# A nanobody against a stress-response A/B barrel protein

The site poses a mixed chemical problem: aromatic rings and small apolar side chains lie among glutamates, lysines and an arginine, spread over helix, loop and strand. A binder has to cover the greasy parts while leaving polar groups access to water or a partner. The target is a stress-response A/B barrel domain-containing protein from Alphaproteobacteria. All structures, gains, losses and neutral effects described here are computational estimates, not measurements.

Target sequence: MFRHMAILKFKDDADPAAIDAYMAAFPGFANGMPTINKWYIGRNEGAGGESHVKRHGLRGNYDVGLVLEFYTPDDYLKYAESKEHQAFFERYCAPIFAERVVVQFHPGETEFHPD

Starting nanobody: QVQLQESGGGLVQAGGSLRLSCAASGSRIFNKDVGWYRQAPGKEREFVAGITMFYSIGYADSVKGRFTISRDNAKNTVYLQMNSLKPEDTAVYYCAVSDYDGTSDGLLLEDDIDYWGQGTQVTVSS

Predicted starting complex, target first:
Amino acid sequence: MFRHMAILKFKDDADPAAIDAYMAAFPGFANGMPTINKWYIGRNEGAGGESHVKRHGLRGNYDVGLVLEFYTPDDYLKYAESKEHQAFFERYCAPIFAERVVVQFHPGETEFHPD
Amino acid sequence: QVQLQESGGGLVQAGGSLRLSCAASGSRIFNKDVGWYRQAPGKEREFVAGITMFYSIGYADSVKGRFTISRDNAKNTVYLQMNSLKPEDTAVYYCAVSDYDGTSDGLLLEDDIDYWGQGTQVTVSS
Repeated sequence: MFRHMAILKFKDDADPAAIDAYMAAFPGFANGMPTINKWYIGRNEGAGGESHVKRHGLRGNYDVGLVLEFYTPDDYLKYAESKEHQAFFERYCAPIFAERVVVQFHPGETEFHPD
Repeated sequence: QVQLQESGGGLVQAGGSLRLSCAASGSRIFNKDVGWYRQAPGKEREFVAGITMFYSIGYADSVKGRFTISRDNAKNTVYLQMNSLKPEDTAVYYCAVSDYDGTSDGLLLEDDIDYWGQGTQVTVSS
């Protein structure tokens, strides 16, 4: 299935309450979109000790990780152009985010070898 | 695919004001960076103003304090309010849209522009 993977960075002056509202509203929004098969969202936590996190930029680079799974690239385009996406974006996203970087791909097949 | 149609250009005396509009069709622009470029006769096209999908705004130094960019995503339209116009502002003004959100400050790079309008003439008489 087609993956839309985004990393997003908050504005320096983003309202913490607006950030919380976005995170709380996202599941209802995503579940209401017929083109989205699966979704994952989370705050950037970074794993490891403070020196490791800083050295690899695991927390100081971006603030939110997001993955949307679509059946096809056309389903992504329908989502991207939808009024529902526009409304959610204007209400929740535009006030708090400063940057977004995106990659889109079809994941490769994996062969599982339990040995 | 985005089609862009500029309007609001014309002839105005120095010190006057004009408001340019850019109506987009074919795609919604709320998730795109948008801006304005201009080209005077015999000169290279130059950046004027940009506004990102996150509403970060950048201006060329020559227009700061005189020009204001805005967007109305519900109408799929971008505006440039131009005040205190000078003869040096005489140019064809182009609406510009980028699918690439590689800047957080609204200073759009020309190489990142994916769609251009046909332009509207602004002439400022002395």

Numbering runs sequentially along each chain and follows no antibody scheme. Target residues are marked as such; all others belong to the nanobody. Each mutant is built on and compared with the current lead, initially the starting design.

## CDR1 and CDR2 across helix and strand

Arg28Tyr + Phe54Tyr is expected to be a weaker binder. In CDR1, Tyr28 keeps a backbone hydrogen bond to target Glu81 but loses arginine's other contacts, including those with target Lys83 and Gln86. In CDR2, Tyr54 preserves phenylalanine's backbone hydrogen bond to target Lys11 and its packing against target Phe89 and Phe97 through Arg100. The added hydroxyl may suit this enclosed spot poorly, though either mutation could be responsible.

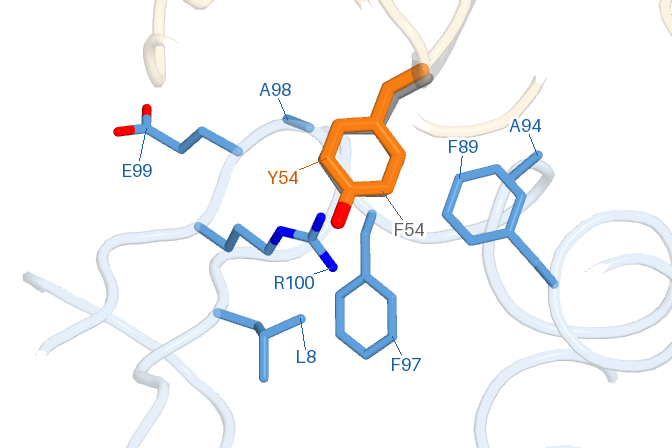
Phe54Tyr near target Phe89, Phe97 and Arg100, with the old side chain gray, the new one orange and target residues blue. Only one of the repeated predictions is pictured each time, with dashes for its possible hydrogen bonds; the text follows the consensus of the predictions, so the two can differ.

With Phe54Asp + Tyr55His, predicted affinity decreases sharply, and no reliable binding arrangement emerges. Aspartate puts a charge where a ring lay against largely apolar surface, which is probably costly. Histidine replaces a tyrosine that hydrogen-bonds to target Glu90 and rests on target Ala94.

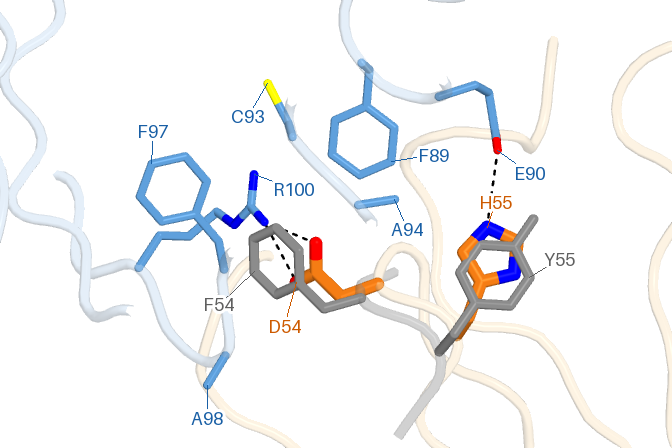
Phe54Asp + Tyr55His with target Phe89, Glu90, Ala94 and Phe97.

Ser27Asn + Met53Phe leaves predicted affinity about level, so the lead stays. Asn27 loses serine's hydrogen bond to target Glu81, while Phe53 covers target Phe89 and Arg100 as methionine did. The nanobody shifts: Arg28 trades its hydrogen bonds with target Glu81 for a salt bridge, and Phe30 reaches target Tyr76 and Leu77. Gains and losses apparently cancel.

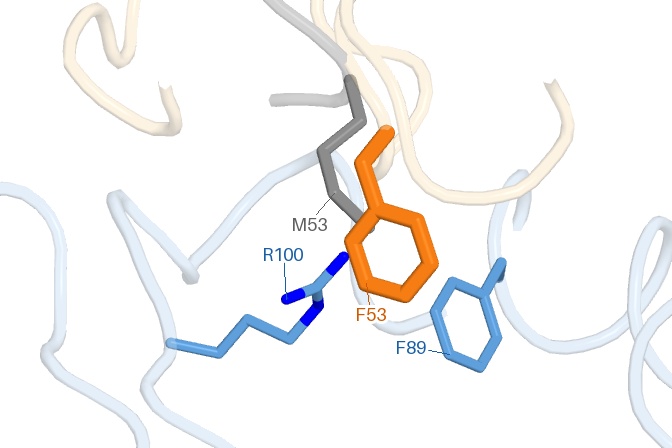
Met53Phe beside target Phe89 and Arg100.

Phe30Arg + Asn31Tyr comes out far behind in the prediction and cannot be placed with confidence. Phe30 lies against target His85, Gln86 and Phe89, a surface likely to prefer a ring to a charged chain. Tyrosine also adds bulk where Asn31 only grazes the target.

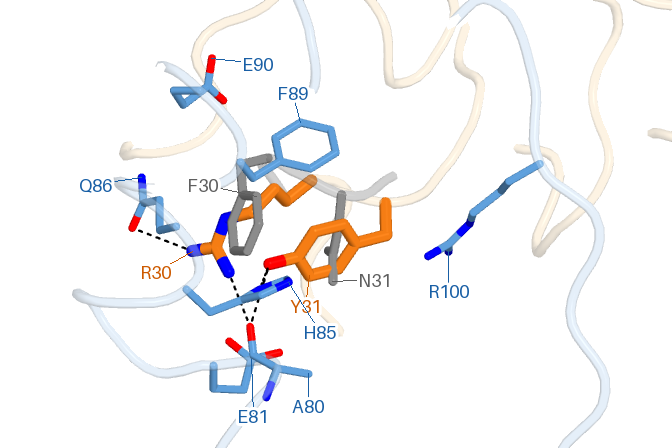
Phe30Arg + Asn31Tyr among target Ala80, His85, Gln86 and Phe89.

For Arg28Tyr + Phe54Val, the modelled interaction gets much weaker, with no dependable pose. Arg28Tyr costs less when paired with Tyr54, which points to valine. It is apolar, but probably too short to span target Phe89 and the strand.

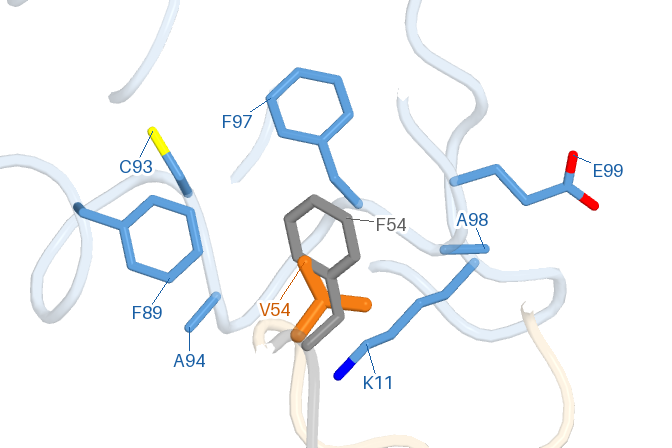
Phe54Val with target Lys11, Phe89, Phe97 and Ala98.

Asn31Arg + Ser56Leu makes little difference to predicted affinity and is not kept. Arg31 hydrogen-bonds to target Tyr76 and packs against target His85, but approaches the positive charge of target Arg100. Leu56 reaches target Lys11 and Ala98, where serine had no lasting contact. Repulsion may offset the added packing.

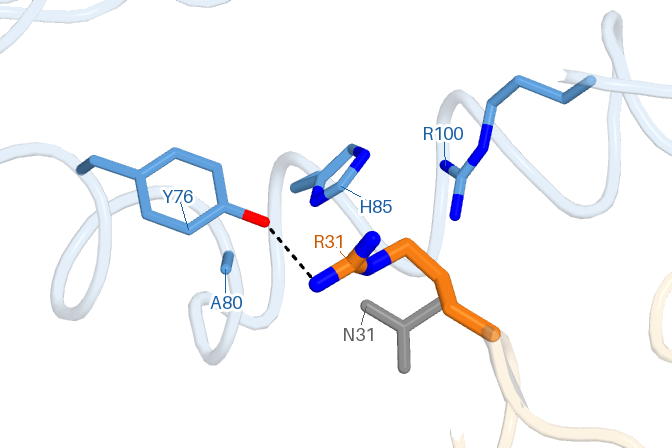
Asn31Arg near target Tyr76, His85 and Arg100.

## CDR1 on the helical face

Phe30Met + Asp101Tyr is expected to be a far weaker binder, and its placement is uncertain. Methionine replaces the flat ring on target His85 and Phe89 with a flexible chain. In CDR3, bulky tyrosine replaces the aspartate that forms a salt bridge with target Arg100. The two effects cannot be separated.

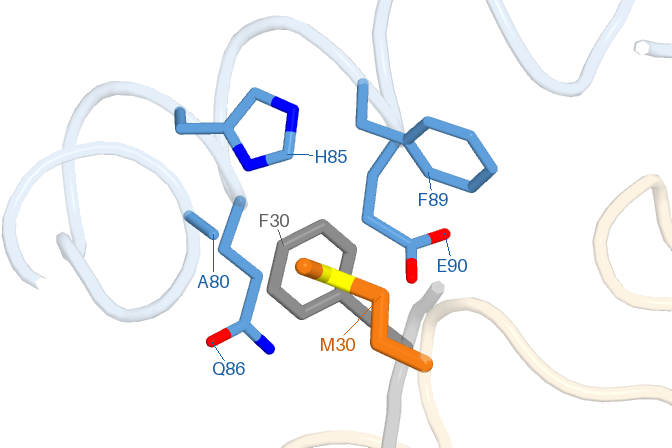
Phe30Met beside target His85, Gln86 and Phe89.

With Phe30Tyr + Asp101Ser, predicted affinity increases, and this mutant becomes the current lead. Tyr30 retains the ring's packing and adds hydrogen bonds to target His85 and the backbone of target Ala80. Ser101 gives up the salt bridge and makes no stable contact. The new hydrogen bonds are the likelier source of the gain, and the salt bridge appears dispensable.

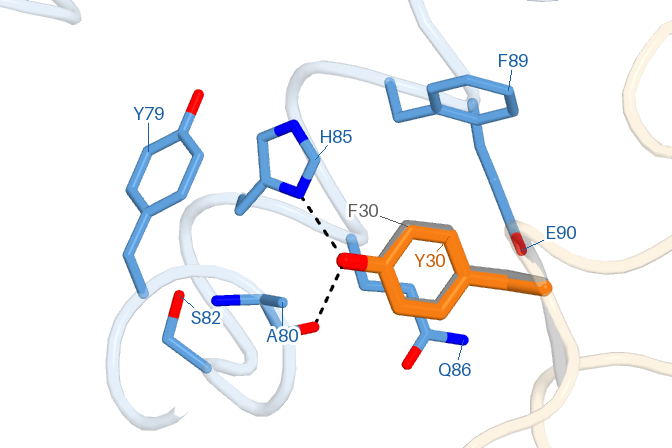
Phe30Tyr with target Ala80, His85, Gln86 and Phe89.

Ser27Pro + Tyr30His falls far behind in the prediction. Pro27 rests against target Glu81 without serine's hydrogen bond, and Arg28 loses a backbone hydrogen bond to the same residue. His30 keeps tyrosine's partners, so the contacts hardly explain a drop this large. Proline may distort the loop, or the smaller ring may fit less well.

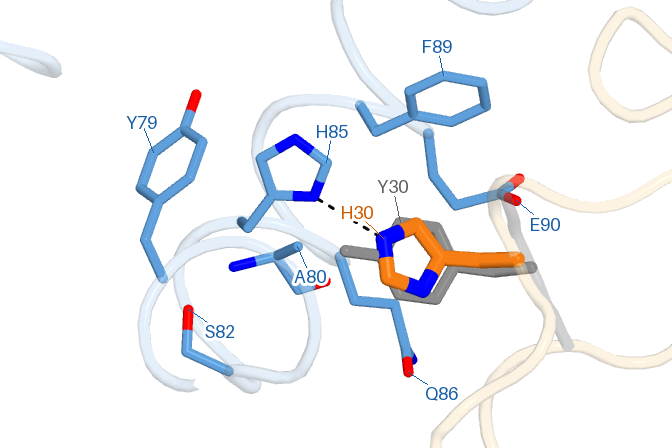
Tyr30His near target Ala80, His85 and Phe89.

Asn31Leu + Ser56Leu is expected to be a stronger binder and takes over as the current lead. Where asparagine only brushed the target, Leu31 packs against target His85 and Phe89. Leu56 again meets target Lys11 and Ala98. Since Leu56 brought no net gain alongside Arg31, an uncharged side chain seems to suit position 31 better, although the background also differs.

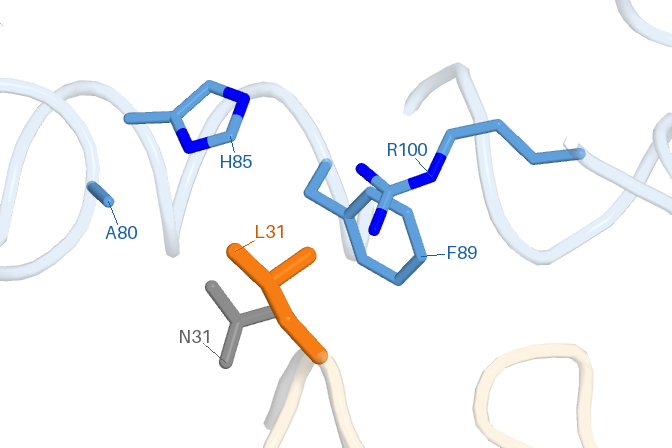
Asn31Leu among target Ala80, His85, Phe89 and Arg100.

## CDR3 along the target strand

With Ser101Gly + Thr103Lys, the modelled interaction gets stronger, and both mutations are carried forward. Neither old residue held a steady contact. Now the backbones of Gly101 and Gly102 hydrogen-bond to target Arg100, which Lys103 only skims. Leu31 also reaches target Ala80, while Leu56 leaves target Lys11. Glycine's flexibility plausibly lets the loop settle against the strand, though lysine's share is unknown.

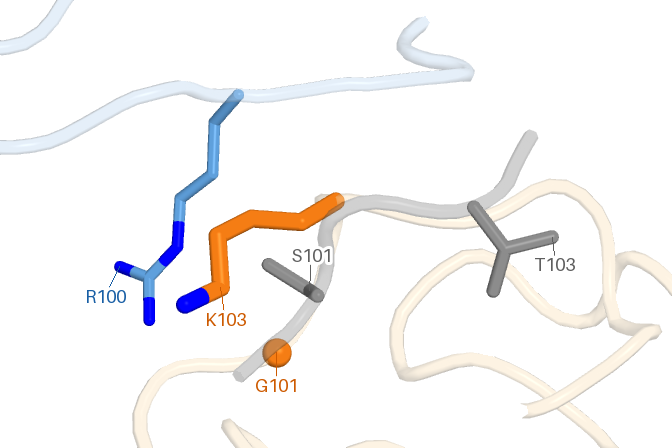
Ser101Gly + Thr103Lys beside target Arg100.

For Phe54Tyr + Lys103His, predicted affinity decreases steeply. Tyr54 again keeps phenylalanine's contacts, and His103 grazes target Ala98 instead of Arg100. Both glycines lose their hydrogen bonds to the target. Positions 54 and 103 border the same strand, so either mutation might dislodge CDR3.

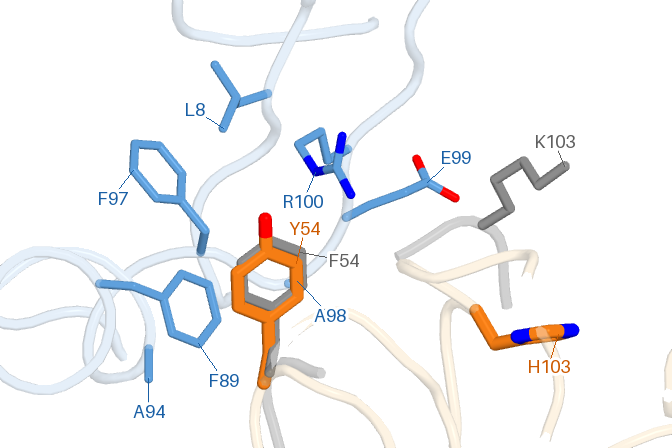
Phe54Tyr + Lys103His with target Phe89, Ala98, Glu99 and Arg100.

## The helical face and the rim

Arg28Leu + Ile57Thr comes out roughly even in the prediction, and the lead is unchanged. Leu28 keeps the backbone hydrogen bond and packing with target Glu81, but drops arginine's other bond to it and the contacts with target Lys83 and Gln86. Position 57 has no steady contact either way. Arginine's extra contacts seem to be worth little.

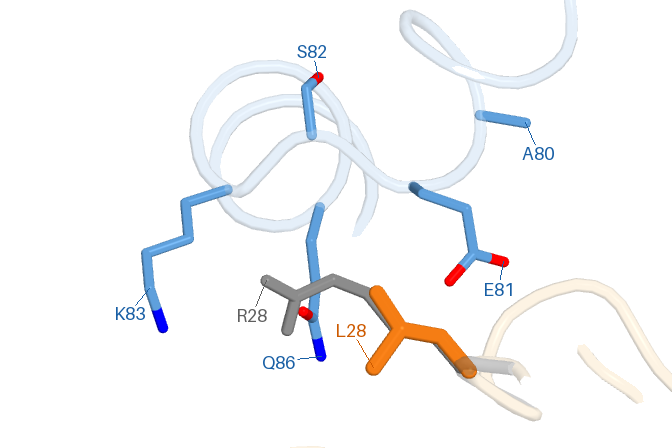
Arg28Leu near target Glu81, Lys83 and Gln86.

Tyr30His + Gly101Ser is expected to be a weaker binder. His30 still hydrogen-bonds to target His85, but no longer packs against it or bonds to target Ala80. Restoring Ser101 removes both CDR3 backbone hydrogen bonds to target Arg100. Either loss could account for the decline.

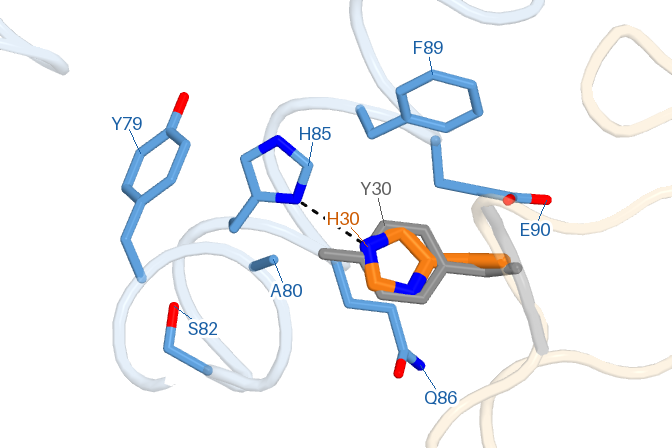
Tyr30His with target Ala80, His85, Gln86 and Phe89.

With Arg28Leu + Lys32Phe, the modelled interaction is essentially unchanged, and neither mutation is adopted. Leu28 again holds only target Glu81. Phenylalanine at position 32 finds no lasting partner, just like the lysine it replaces, so its apolar surface apparently goes unused.

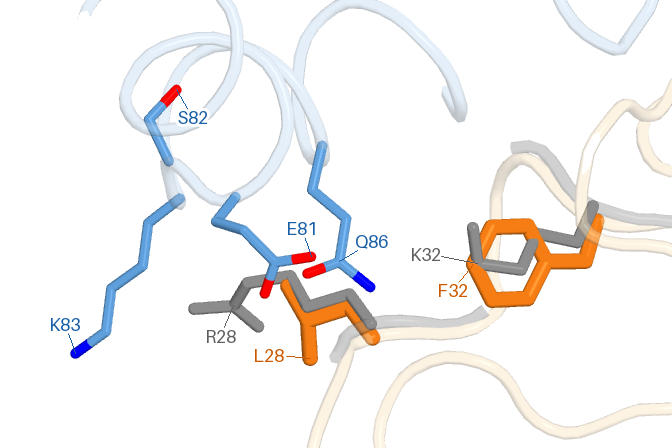
Arg28Leu + Lys32Phe with target Glu81, Lys83 and Gln86.

Leu56Ala + Ser104Tyr comes out behind in the prediction. Alanine cannot reach target Ala98 as leucine does. Tyr104 packs against target Glu99, whereas serine only brushed target Ala98, but Gly101 loses its hydrogen bond to target Arg100. The new ring contact seems not to repay these losses.

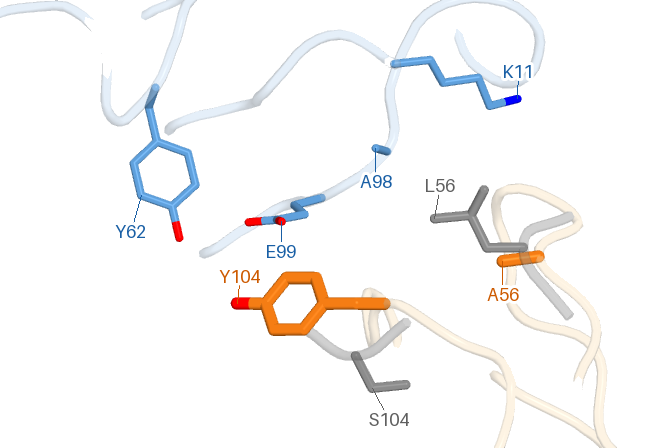
Leu56Ala + Ser104Tyr near target Lys11, Ala98 and Glu99.

For Tyr30His + Leu56Phe, the modelled interaction gets far weaker, and no trustworthy pose is found. Histidine shortens the side chain that bonds to target Ala80 and His85, while phenylalanine may crowd leucine's place at target Ala98. Every His30 mutant fares worse, though always with a second mutation present.

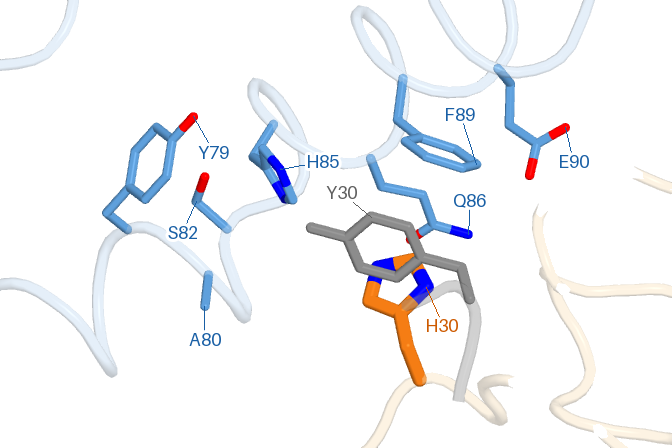
Tyr30His among target Ala80, His85 and Phe89.

## The assembled interface

The best design overall is the lead reached with Ser101Gly + Thr103Lys. Relative to the start, it carries Phe30Tyr + Asn31Leu + Ser56Leu + Asp101Gly + Thr103Lys. It is expected to be a much stronger binder, and its interface is modelled with confidence.

Final nanobody: QVQLQESGGGLVQAGGSLRLSCAASGSRIYLKDVGWYRQAPGKEREFVAGITMFYLIGYADSVKGRFTISRDNAKNTVYLQMNSLKPEDTAVYYCAVSDYGGKSDGLLLEDDIDYWGQGTQVTVSS

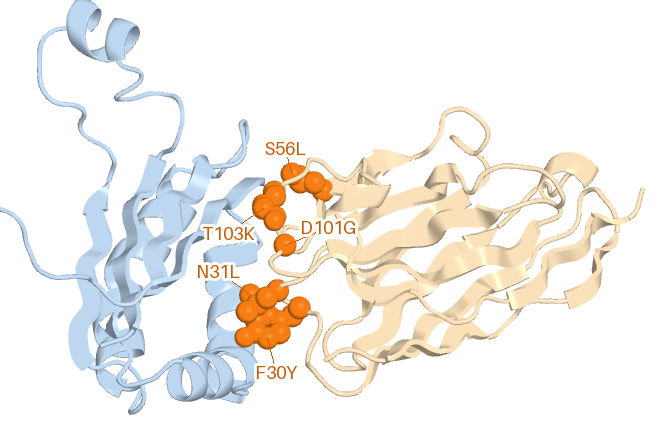
The whole final complex, with the target pale blue, the nanobody pale orange and side chains that differ from the start as orange spheres.

## What the target wants

The predictions favor an aromatic and apolar core around target Phe89. Tyr30 supplies a ring and a hydroxyl that reaches target Ala80 and His85, with Leu31 packed beside it. Phe54 spans helix and strand, supported by an apolar residue at 53 and a medium-sized one, leucine, at 56.

Around this core, the models favor hydrogen bonds: Ser27 and the Arg28 backbone to target Glu81, Tyr55 and framework Asn73 to target Glu90, and the flexible Gly101 and Gly102 backbone to target Arg100, with no salt bridge required. Leucine is tolerated at 28, while the changes at 32 and 57 show no benefit.

The predictions disfavor replacing Phe54, even with tyrosine, and putting histidine, methionine or arginine at 30. They also caution against proline at 27, tyrosine at 28 and changes that pull CDR3 off the strand. Because the mutations come in pairs, these preferences remain inferences, firmest where they recur across mutants.